# Nanobody design against a Niallia taxi NUDIX domain-containing protein

The starting design was a 112-residue nanobody (VHH) modelled against a helix, strands and a loop of a NUDIX domain-containing protein from Niallia taxi. All structures here were computed, and every statement about binding is a prediction drawn from a modelled interface, not a measurement.

Target sequence: MNEVFGEKVTNSHYCYRKDVYAVTLLEGKVMTVLNSHGHYFLPGGGVEVGESNLDCLAREVLEETGYTLEKAKYIGNASNYFTSLKNNPIHNDGYFYLTSIGECVQNPMETEYCMEWVDVKKSLSLLIHSHHVWAVKKAALKNL

Starting design: EVQLVESGGGLVQAGGSLRLSCVASGITLRRRQVAWYRQPPGNERDWVATIIRGVTAYADSVKGRFTVSRDNAKNTLYLQMNSLEPEDTATYYCWDLSEQIWGQGTLVTVSS

Computed backbone of the complex, before any changes:
């Protein structure tokens, strides 16, 4: 069963984006990225042509946090319908993985994002996207 | 079927060099996160080196002596091992993140 968040506006032409996201849990915290507007996200992003989900996830985590991945386990799919800051209707089709990070091998390449370990409970009110909140809850319950 | 096959191991004297190869089939290694691990006799498997796209990283114990690289035309991952020490004696494995699979390993023995 695929979870759906946000409200799809009738007669809008939604731009589809397949995204992959990492839920990395460590000692009661989840790894997040904070943008320059103060918004918290799970690390991740859009799948490129010819790229598998895990190849994309490894690339996005590396670019945003500087870490490699050690393990990844698929935990589910959830969509979020929202309007972007540029007023574009977006269908974010997110694929979520429970992950462990490997080594920090570089500084993050995405200069507008700052990686932050956030208490799992606090993250549920900080993460801006509903399907990210859903994924953290799902991962935390499986680990409890 | 996805497979990783390591080769190039053998007996070498301390101070010597070897190049290990890991040939992939059923997947294309280009841009993927792939790594070398090693398992010394009677010990756990230890991380050695990783390559993802153009970025490389190394365990402290091999930094400056080992180089990981990838030849996309041959779909092959390499580990160049220089200045080998007896402590480098291990079975060396390659690993692919996306398929989460291991090769069967190639034995390296470094004699004093």
């Amino acid at each position: 069963m695929n979870e759906v968040f946000g409200e799809k506006v009738t007669n809008s032409h939604y731009c589809y984006r397949k995204d992959v996201y990492a839920v990395t849990l460590l000692e009661g915290k989840v790894m997040t990225v904070l943008n320059s507007h103060g918004h918290y996200f799970l690390p991740g992003g859009g799948v490129e042509v010819g790229e598998s989900n895990l190849d994309c996830l490894a690339r996005e985590v590396l670019e945003e946090t500087g870490y490699t991945l050690e393990k990844a386990k698929y935990i589910g799919n959830a969509s979020n319908y929202f309007t972007s800051l540029k007023n574009n209707p977006i269908h974010n089709d997110g694929y979520f993985y429970l992950t462990s990070i490997g080594e920090c091998v570089q500084n993050p390449m995405e200069t507008e994002y700052c990686m932050e370990w956030v208490d799992v409970k606090k993250s549920l009110s900080l993460l801006i996207h509903s399907h990210h909140v859903w994924a953290v809850k799902k991962a935390a319950l499986k680990n409890l | 079927e996805v497979q990783l096959v390591e080769s190039g191991g053998g007996l070498v004297q301390a101070g010597g060099s070897l190049r290990l190869s890991c040939v992939a089939s059923g997947i294309t290694l280009r841009r993927r996160q792939v790594a070398w691990y090693r398992q010394p006799p009677g010990n756990e498997r230890d991380w050695v080196a990783t390559i993802i796209r153009g970025v490389t990283a190394y365990a402290d114990s091999v930094k400056g002596r080992f180089t990981v690289s990838r030849d996309n035309a041959k779909n092959t991952l390499y580990l160049q091992m220089n200045s080998l020490e007896p402590e480098d004696t291990a079975t060396y494995y390659c690993w692919d993140l996306s398929e989460q699979i291991w090769g069967q390993g190639t034995l390296v023995t470094v004699s004093s």

Residues are numbered sequentially along each chain, not by an antibody scheme. In CDR1, Arg32 formed a salt bridge with target Asp55, and Gln33 lay against target Thr68 and Leu69. In CDR2, Ile52 and Arg53 faced the helix, while Val55 and Ala57 met target Val105. In CDR3, Leu97, Ser98 and Gln100 reached target Leu69, Asp55 and Ala72, respectively. Framework Trp47 rested against target Glu103.

## p.Val55Ala

With p.Val55Ala, predicted binding was essentially unchanged. The smaller CDR2 side chain still touched target Val105, suggesting that valine's extra bulk contributed little. The starting sequence remained the working design.

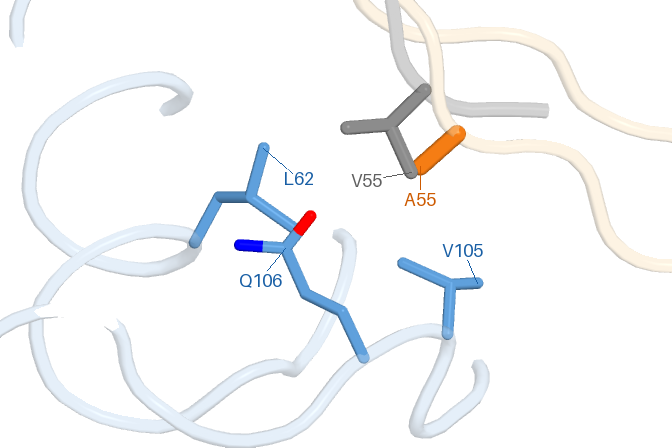
Binder p.Val55Ala near target Leu62, Val105 and Gln106, with the old side chain gray, the new one orange and target residues blue. Here and below, any dashes link polar atoms that lie close in one sampled model; the description keeps to bonds found in a majority of the models.

## p.Val55Ile

The modelled interface held level with p.Val55Ile. Isoleucine kept the contact with target Val105 and also reached Leu62, without evident benefit. This position seemed tolerant of aliphatic side chains of different sizes, and valine stayed.

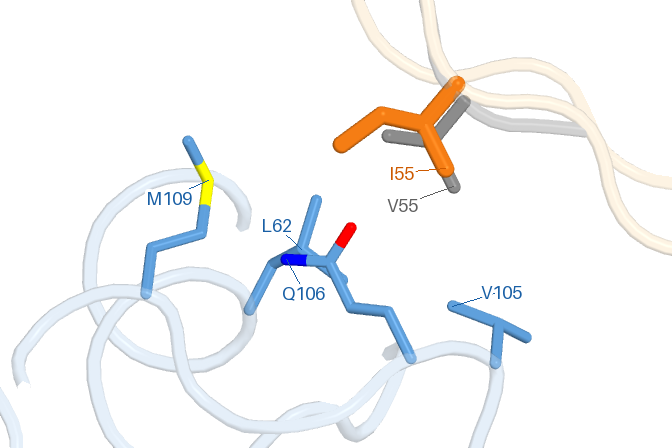
Binder p.Val55Ile beside target Leu62, Val105, Gln106 and Met109.

## p.Gln33Pro + p.Arg53Leu

The pair p.Gln33Pro + p.Arg53Leu was predicted to diminish binding sharply, and the nanobody could not be placed reliably. Proline cannot reproduce Gln33's hydrogen bond to the target Leu69 backbone, nor leucine Arg53's salt bridges with target Glu48 and Glu51. Either loss could have mattered, and neither change was kept.

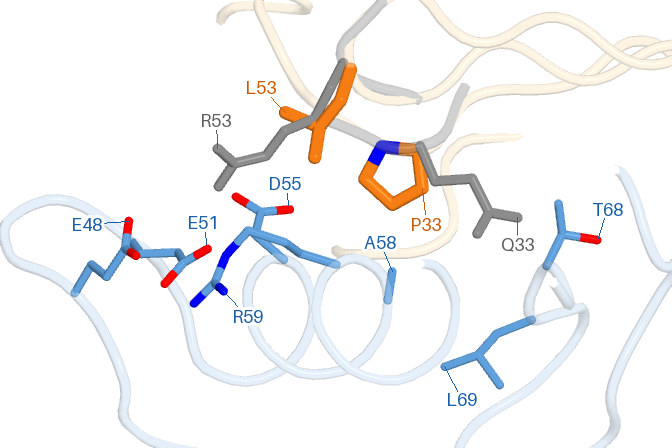
Binder p.Gln33Pro + p.Arg53Leu with target Glu48, Glu51, Arg59, Thr68 and Leu69.

## p.Gln33Tyr + p.Leu97Tyr

The modelled interface deteriorated severely under p.Gln33Tyr + p.Leu97Tyr, leaving no dependable binding geometry. Both original residues contacted target Leu69, so two bulky rings may have crowded that strand, or the glutamine's hydrogen bond may have been missed. The pair was discarded.

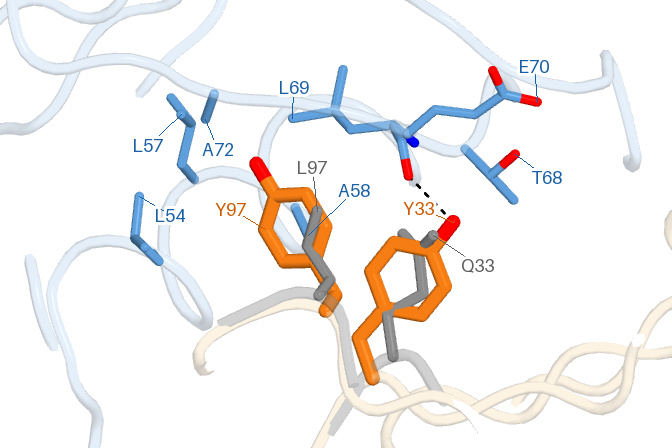
Binder p.Gln33Tyr + p.Leu97Tyr around target Ala58, Thr68, Leu69 and Glu70.

## p.Gln33Ala

On its own, p.Gln33Ala was expected to hurt greatly, and the model settled on no clear placement. Alanine removed the amide that could bond to the target Leu69 backbone and most of the side chain lying against Thr68. Losing Gln33 could therefore also account for the two preceding results. Glutamine was retained.

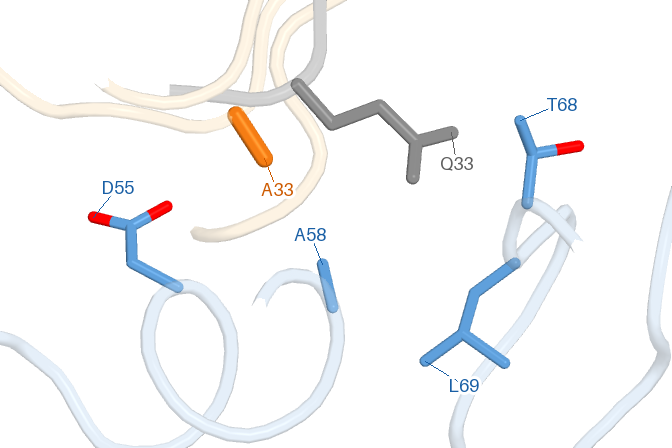
Binder p.Gln33Ala next to target Thr68 and Leu69.

## p.Leu97Lys + p.Ser98Thr

A large drop in predicted binding followed p.Leu97Lys + p.Ser98Thr, with the complex left uncertain. Lysine put a charge where leucine had made hydrophobic contact with target Leu69. Threonine added a branch where serine had hydrogen-bonded to the side chain and backbone of target Asp55. The effects could not be separated, and both changes were dropped.

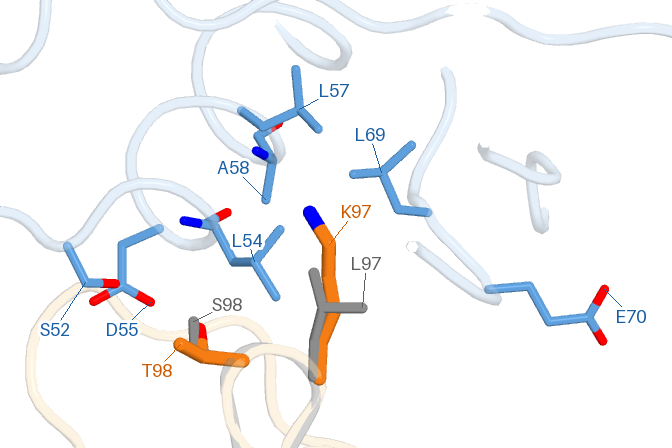
Binder p.Leu97Lys + p.Ser98Thr, laid onto the earlier design's pose, with target Leu54, Asp55, Ala58 and Leu69.

## p.Arg53Ser

The change p.Arg53Ser was expected neither to help nor to hurt. Arginine had paired with target Glu48 and Glu51 but also pressed against the positively charged Arg59, whereas serine made no lasting contact. Lost attraction and relieved repulsion may have cancelled. The working design stayed as it was.

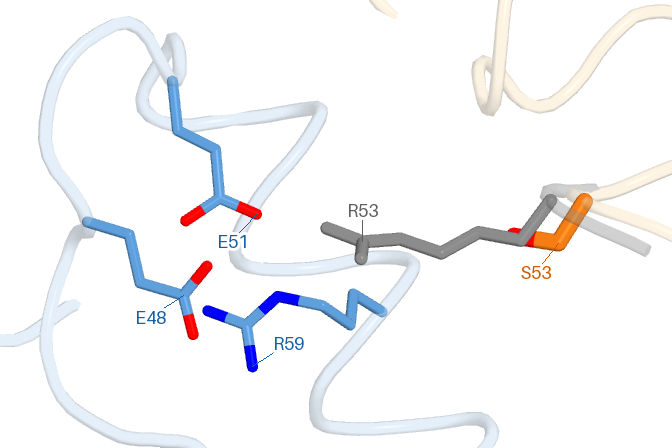
Binder p.Arg53Ser facing target Glu48, Glu51 and Arg59.

## p.Leu97Ser + p.Gln100Asp

Together, p.Leu97Ser + p.Gln100Asp were predicted to diminish binding heavily, and no trustworthy arrangement emerged. Serine offered little to replace leucine's packing against target Leu69. Aspartate, shorter than glutamine and negative, may have been unable to keep the hydrogen bond to the target Ala72 backbone. Neither was adopted.

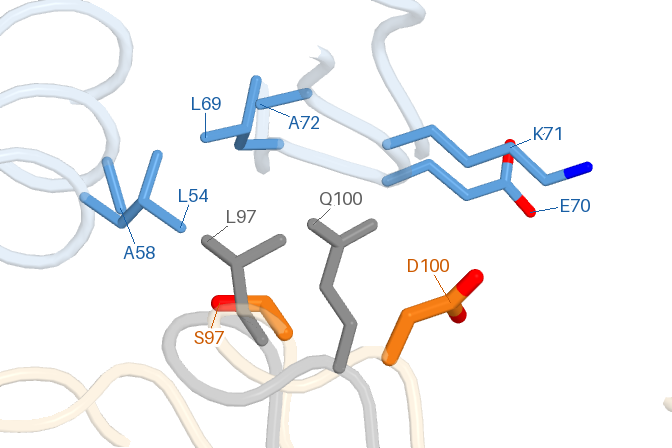
Binder p.Leu97Ser + p.Gln100Asp along target Leu69, Glu70, Lys71 and Ala72.

## p.Arg53Ile + p.Ser98Gly

The modelled interface improved with p.Arg53Ile + p.Ser98Gly, which became the working design. Ile53 gave up the salt bridges but lay against target Arg59 without opposing its charge. Gly98 lost serine's hydrogen bonds and only grazed target Leu54 and Asp55, while binder Arg31 now came near the like-charged target Arg59. Uncharged packing at position 53 is a plausible source of the gain, but neither change was tested alone.

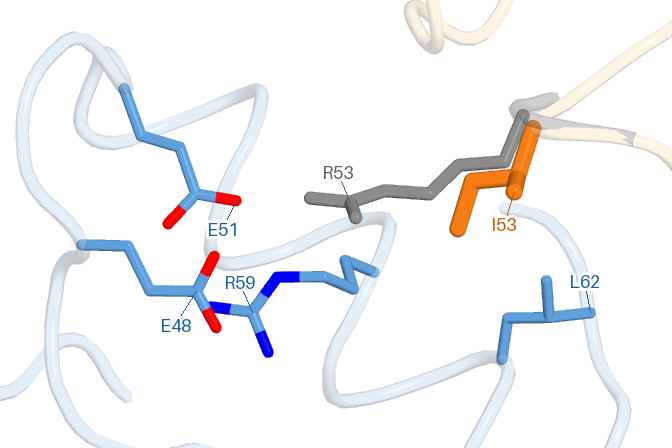
Binder p.Arg53Ile with target Glu48, Glu51, Arg59 and Leu62.

## p.Ile52Glu

The change p.Ile52Glu was expected to hurt badly and left the nanobody without a reliable position. Isoleucine had covered Ala58 and Leu62 on the target helix, a nonpolar patch where burying a carboxylate would probably be costly. Ile52 stayed.

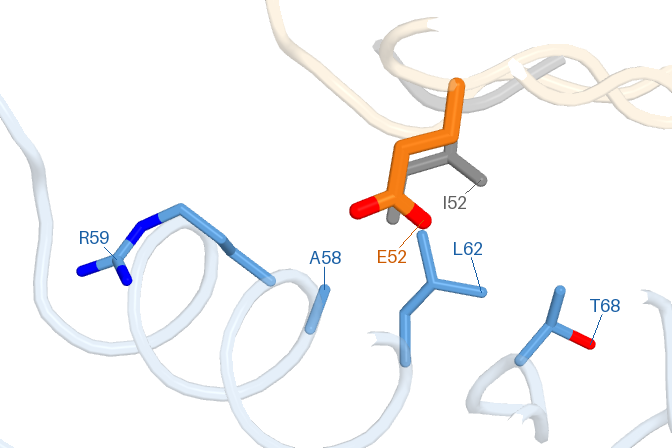
Binder p.Ile52Glu, laid onto the earlier design's pose, near target Ala58, Arg59 and Leu62.

## p.Ile53Gln + p.Trp95Ser

With p.Ile53Gln + p.Trp95Ser, the modelled interface deteriorated greatly. Gln53 only brushed target Arg59, Leu62 and Glu63, Ser95 lost tryptophan's light touch on target Glu70, and binder Gln33 no longer packed against target Thr68. Since position 53 had tolerated serine earlier, the tryptophan may have been supporting nearby binder residues, though this was not isolated. Both changes were set aside.

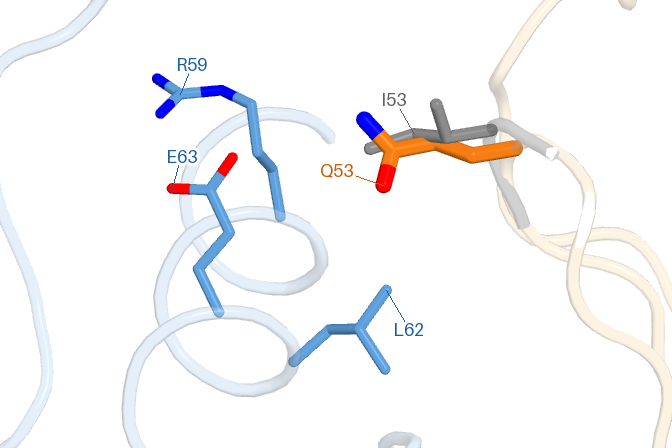
Binder p.Ile53Gln beside target Arg59, Leu62 and Glu63.

## p.Ala57Gly

The change p.Ala57Gly was predicted to boost binding and was carried forward. Glycine made only faint contact with target Val105, against which alanine had rested, but binder Val55 gained contact with target Gln106. Removing the methyl group may have let CDR2 settle more favorably against this loop.

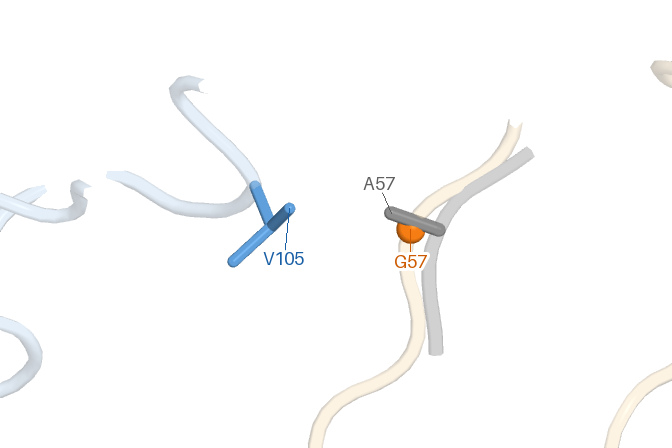
Binder p.Ala57Gly next to target Val105.

## p.Ile52Arg

Predicted binding fell steeply with p.Ile52Arg, and the model found no convincing complex. A long, charged side chain replaced the isoleucine over target Ala58 and Leu62, close to Arg59. With both charges now disfavored, the patch appeared to need a hydrophobic partner, and isoleucine remained.

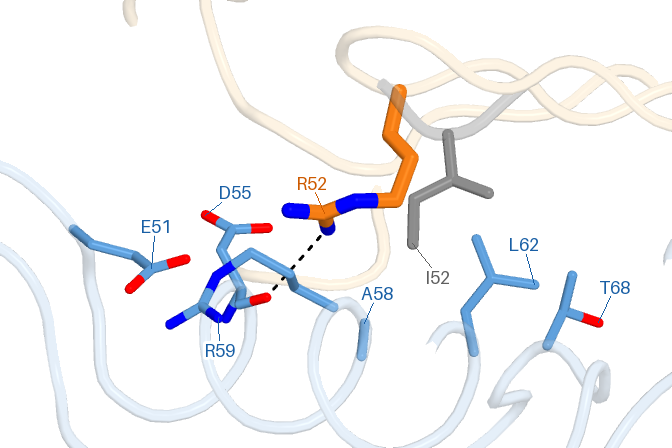
Binder p.Ile52Arg among target Asp55, Ala58, Arg59 and Leu62.

## p.Arg31Tyr + p.Gly98Pro

The combination p.Arg31Tyr + p.Gly98Pro was expected to hurt substantially. Tyr31 removed a positive charge near target Arg59 but found no stable partner, and Pro98 skimmed target Leu54 and Asp55 as glycine had. Binder Arg32, Trp95 and Leu97 lost their packing against target Asp55, Glu70 and Ala58, respectively. Proline's rigidity may have distorted CDR3, although the tyrosine could also have contributed. The pair was not kept.

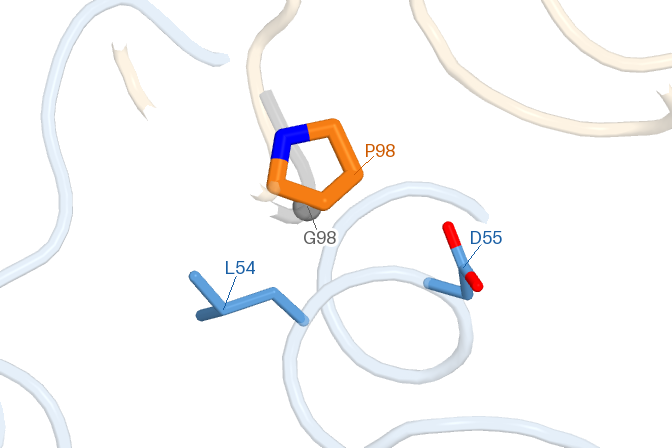
Binder p.Gly98Pro beside target Leu54 and Asp55.

## p.Arg31Lys + p.Gly57Arg

The modelled interface deteriorated drastically with p.Arg31Lys + p.Gly57Arg, and the binding geometry became uncertain. Lysine preserved the positive charge that had sat near target Arg59. Arginine added considerable bulk by target Val105, where glycine had outperformed alanine, making it the likelier but unconfirmed cause. The working design was unchanged.

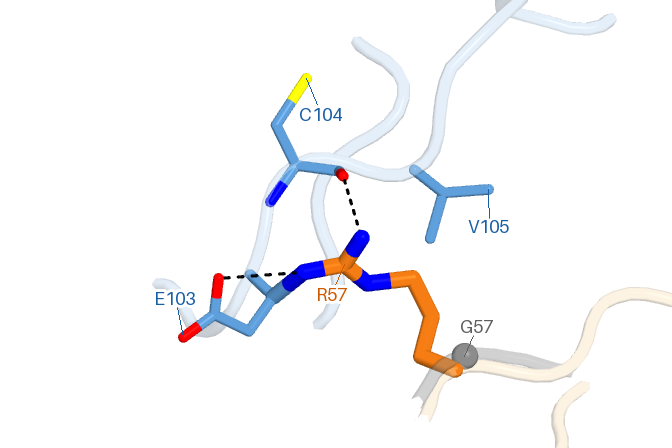
Binder p.Gly57Arg near target Glu103, Cys104 and Val105.

## p.Leu97Phe + p.Gly98Ser

The pair p.Leu97Phe + p.Gly98Ser was predicted to boost binding and became the working design. Leucine had contacted target Ala58 and Leu69, and phenylalanine extended this to Leu54, Glu70 and Ala72, spanning helix and strand. The restored Ser98 again hydrogen-bonded to target Asp55 and lay against Leu54.

Binder Tyr37 gained a hydrogen bond to target Glu70. Binder Gln100 left target Leu54, gaining contact with Lys71 and a hydrogen bond to the Glu70 backbone. Fuller packing and the added hydrogen bonds probably both contributed, but their shares are unknown.

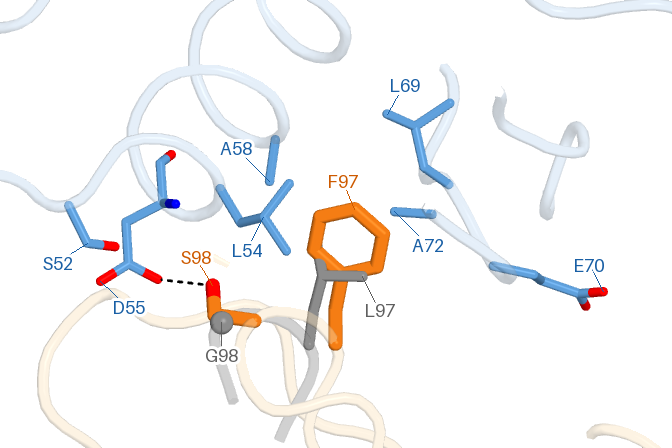
Binder p.Leu97Phe + p.Gly98Ser with target Leu54, Asp55, Ala58, Leu69, Glu70 and Ala72.

## Final design: p.Arg53Ile + p.Ala57Gly + p.Leu97Phe

The best design overall carried three net changes, position 98 having returned to serine. Its interface was modelled with confidence, and its predicted binding was far better than the start's.

Final sequence: EVQLVESGGGLVQAGGSLRLSCVASGITLRRRQVAWYRQPPGNERDWVATIIIGVTGYADSVKGRFTVSRDNAKNTLYLQMNSLEPEDTATYYCWDFSEQIWGQGTLVTVSS

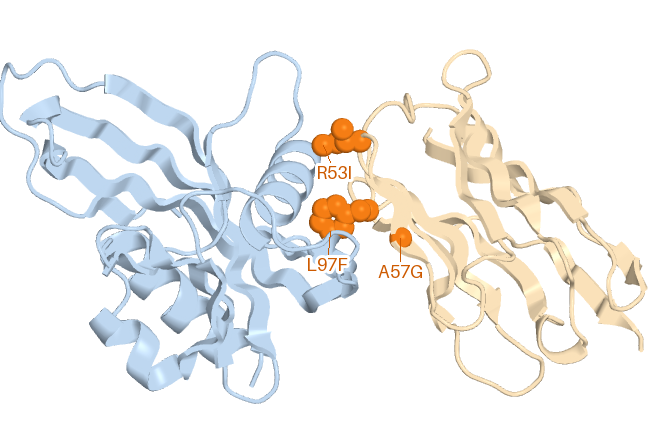
The whole final complex, with the target pale blue, the binder pale orange and side chains that differ from the start as orange spheres.

## What the predictions favor

The predictions favor hydrophobic cover between the target's helix and adjacent strand: binder Ile52 over target Ala58 and Leu62, and Phe97 across target Leu54, Ala58, Leu69 and Ala72. Polar partners surrounded this core. Binder Gln33 and Gln100 bonded to the strand's backbone, Arg32 and Ser98 engaged target Asp55, and Tyr37 and Trp95 met target Glu70. Of these, only Gln33 was tested alone, and it appeared essential.

At the edges, the models favor glycine at binder position 57 beside target Val105 and accept alanine, valine or isoleucine at 55. Uncharged Ile53 appeared to suit target Arg59, and the original salt bridges from that position were dispensable.

The clearest things to avoid are a charge at binder position 52 and loss of Gln33. Polar replacements at 97, aspartate at 100, proline at 98, arginine at 57 and removal of Trp95 also call for caution, although each was predicted to hurt only in combination with another change.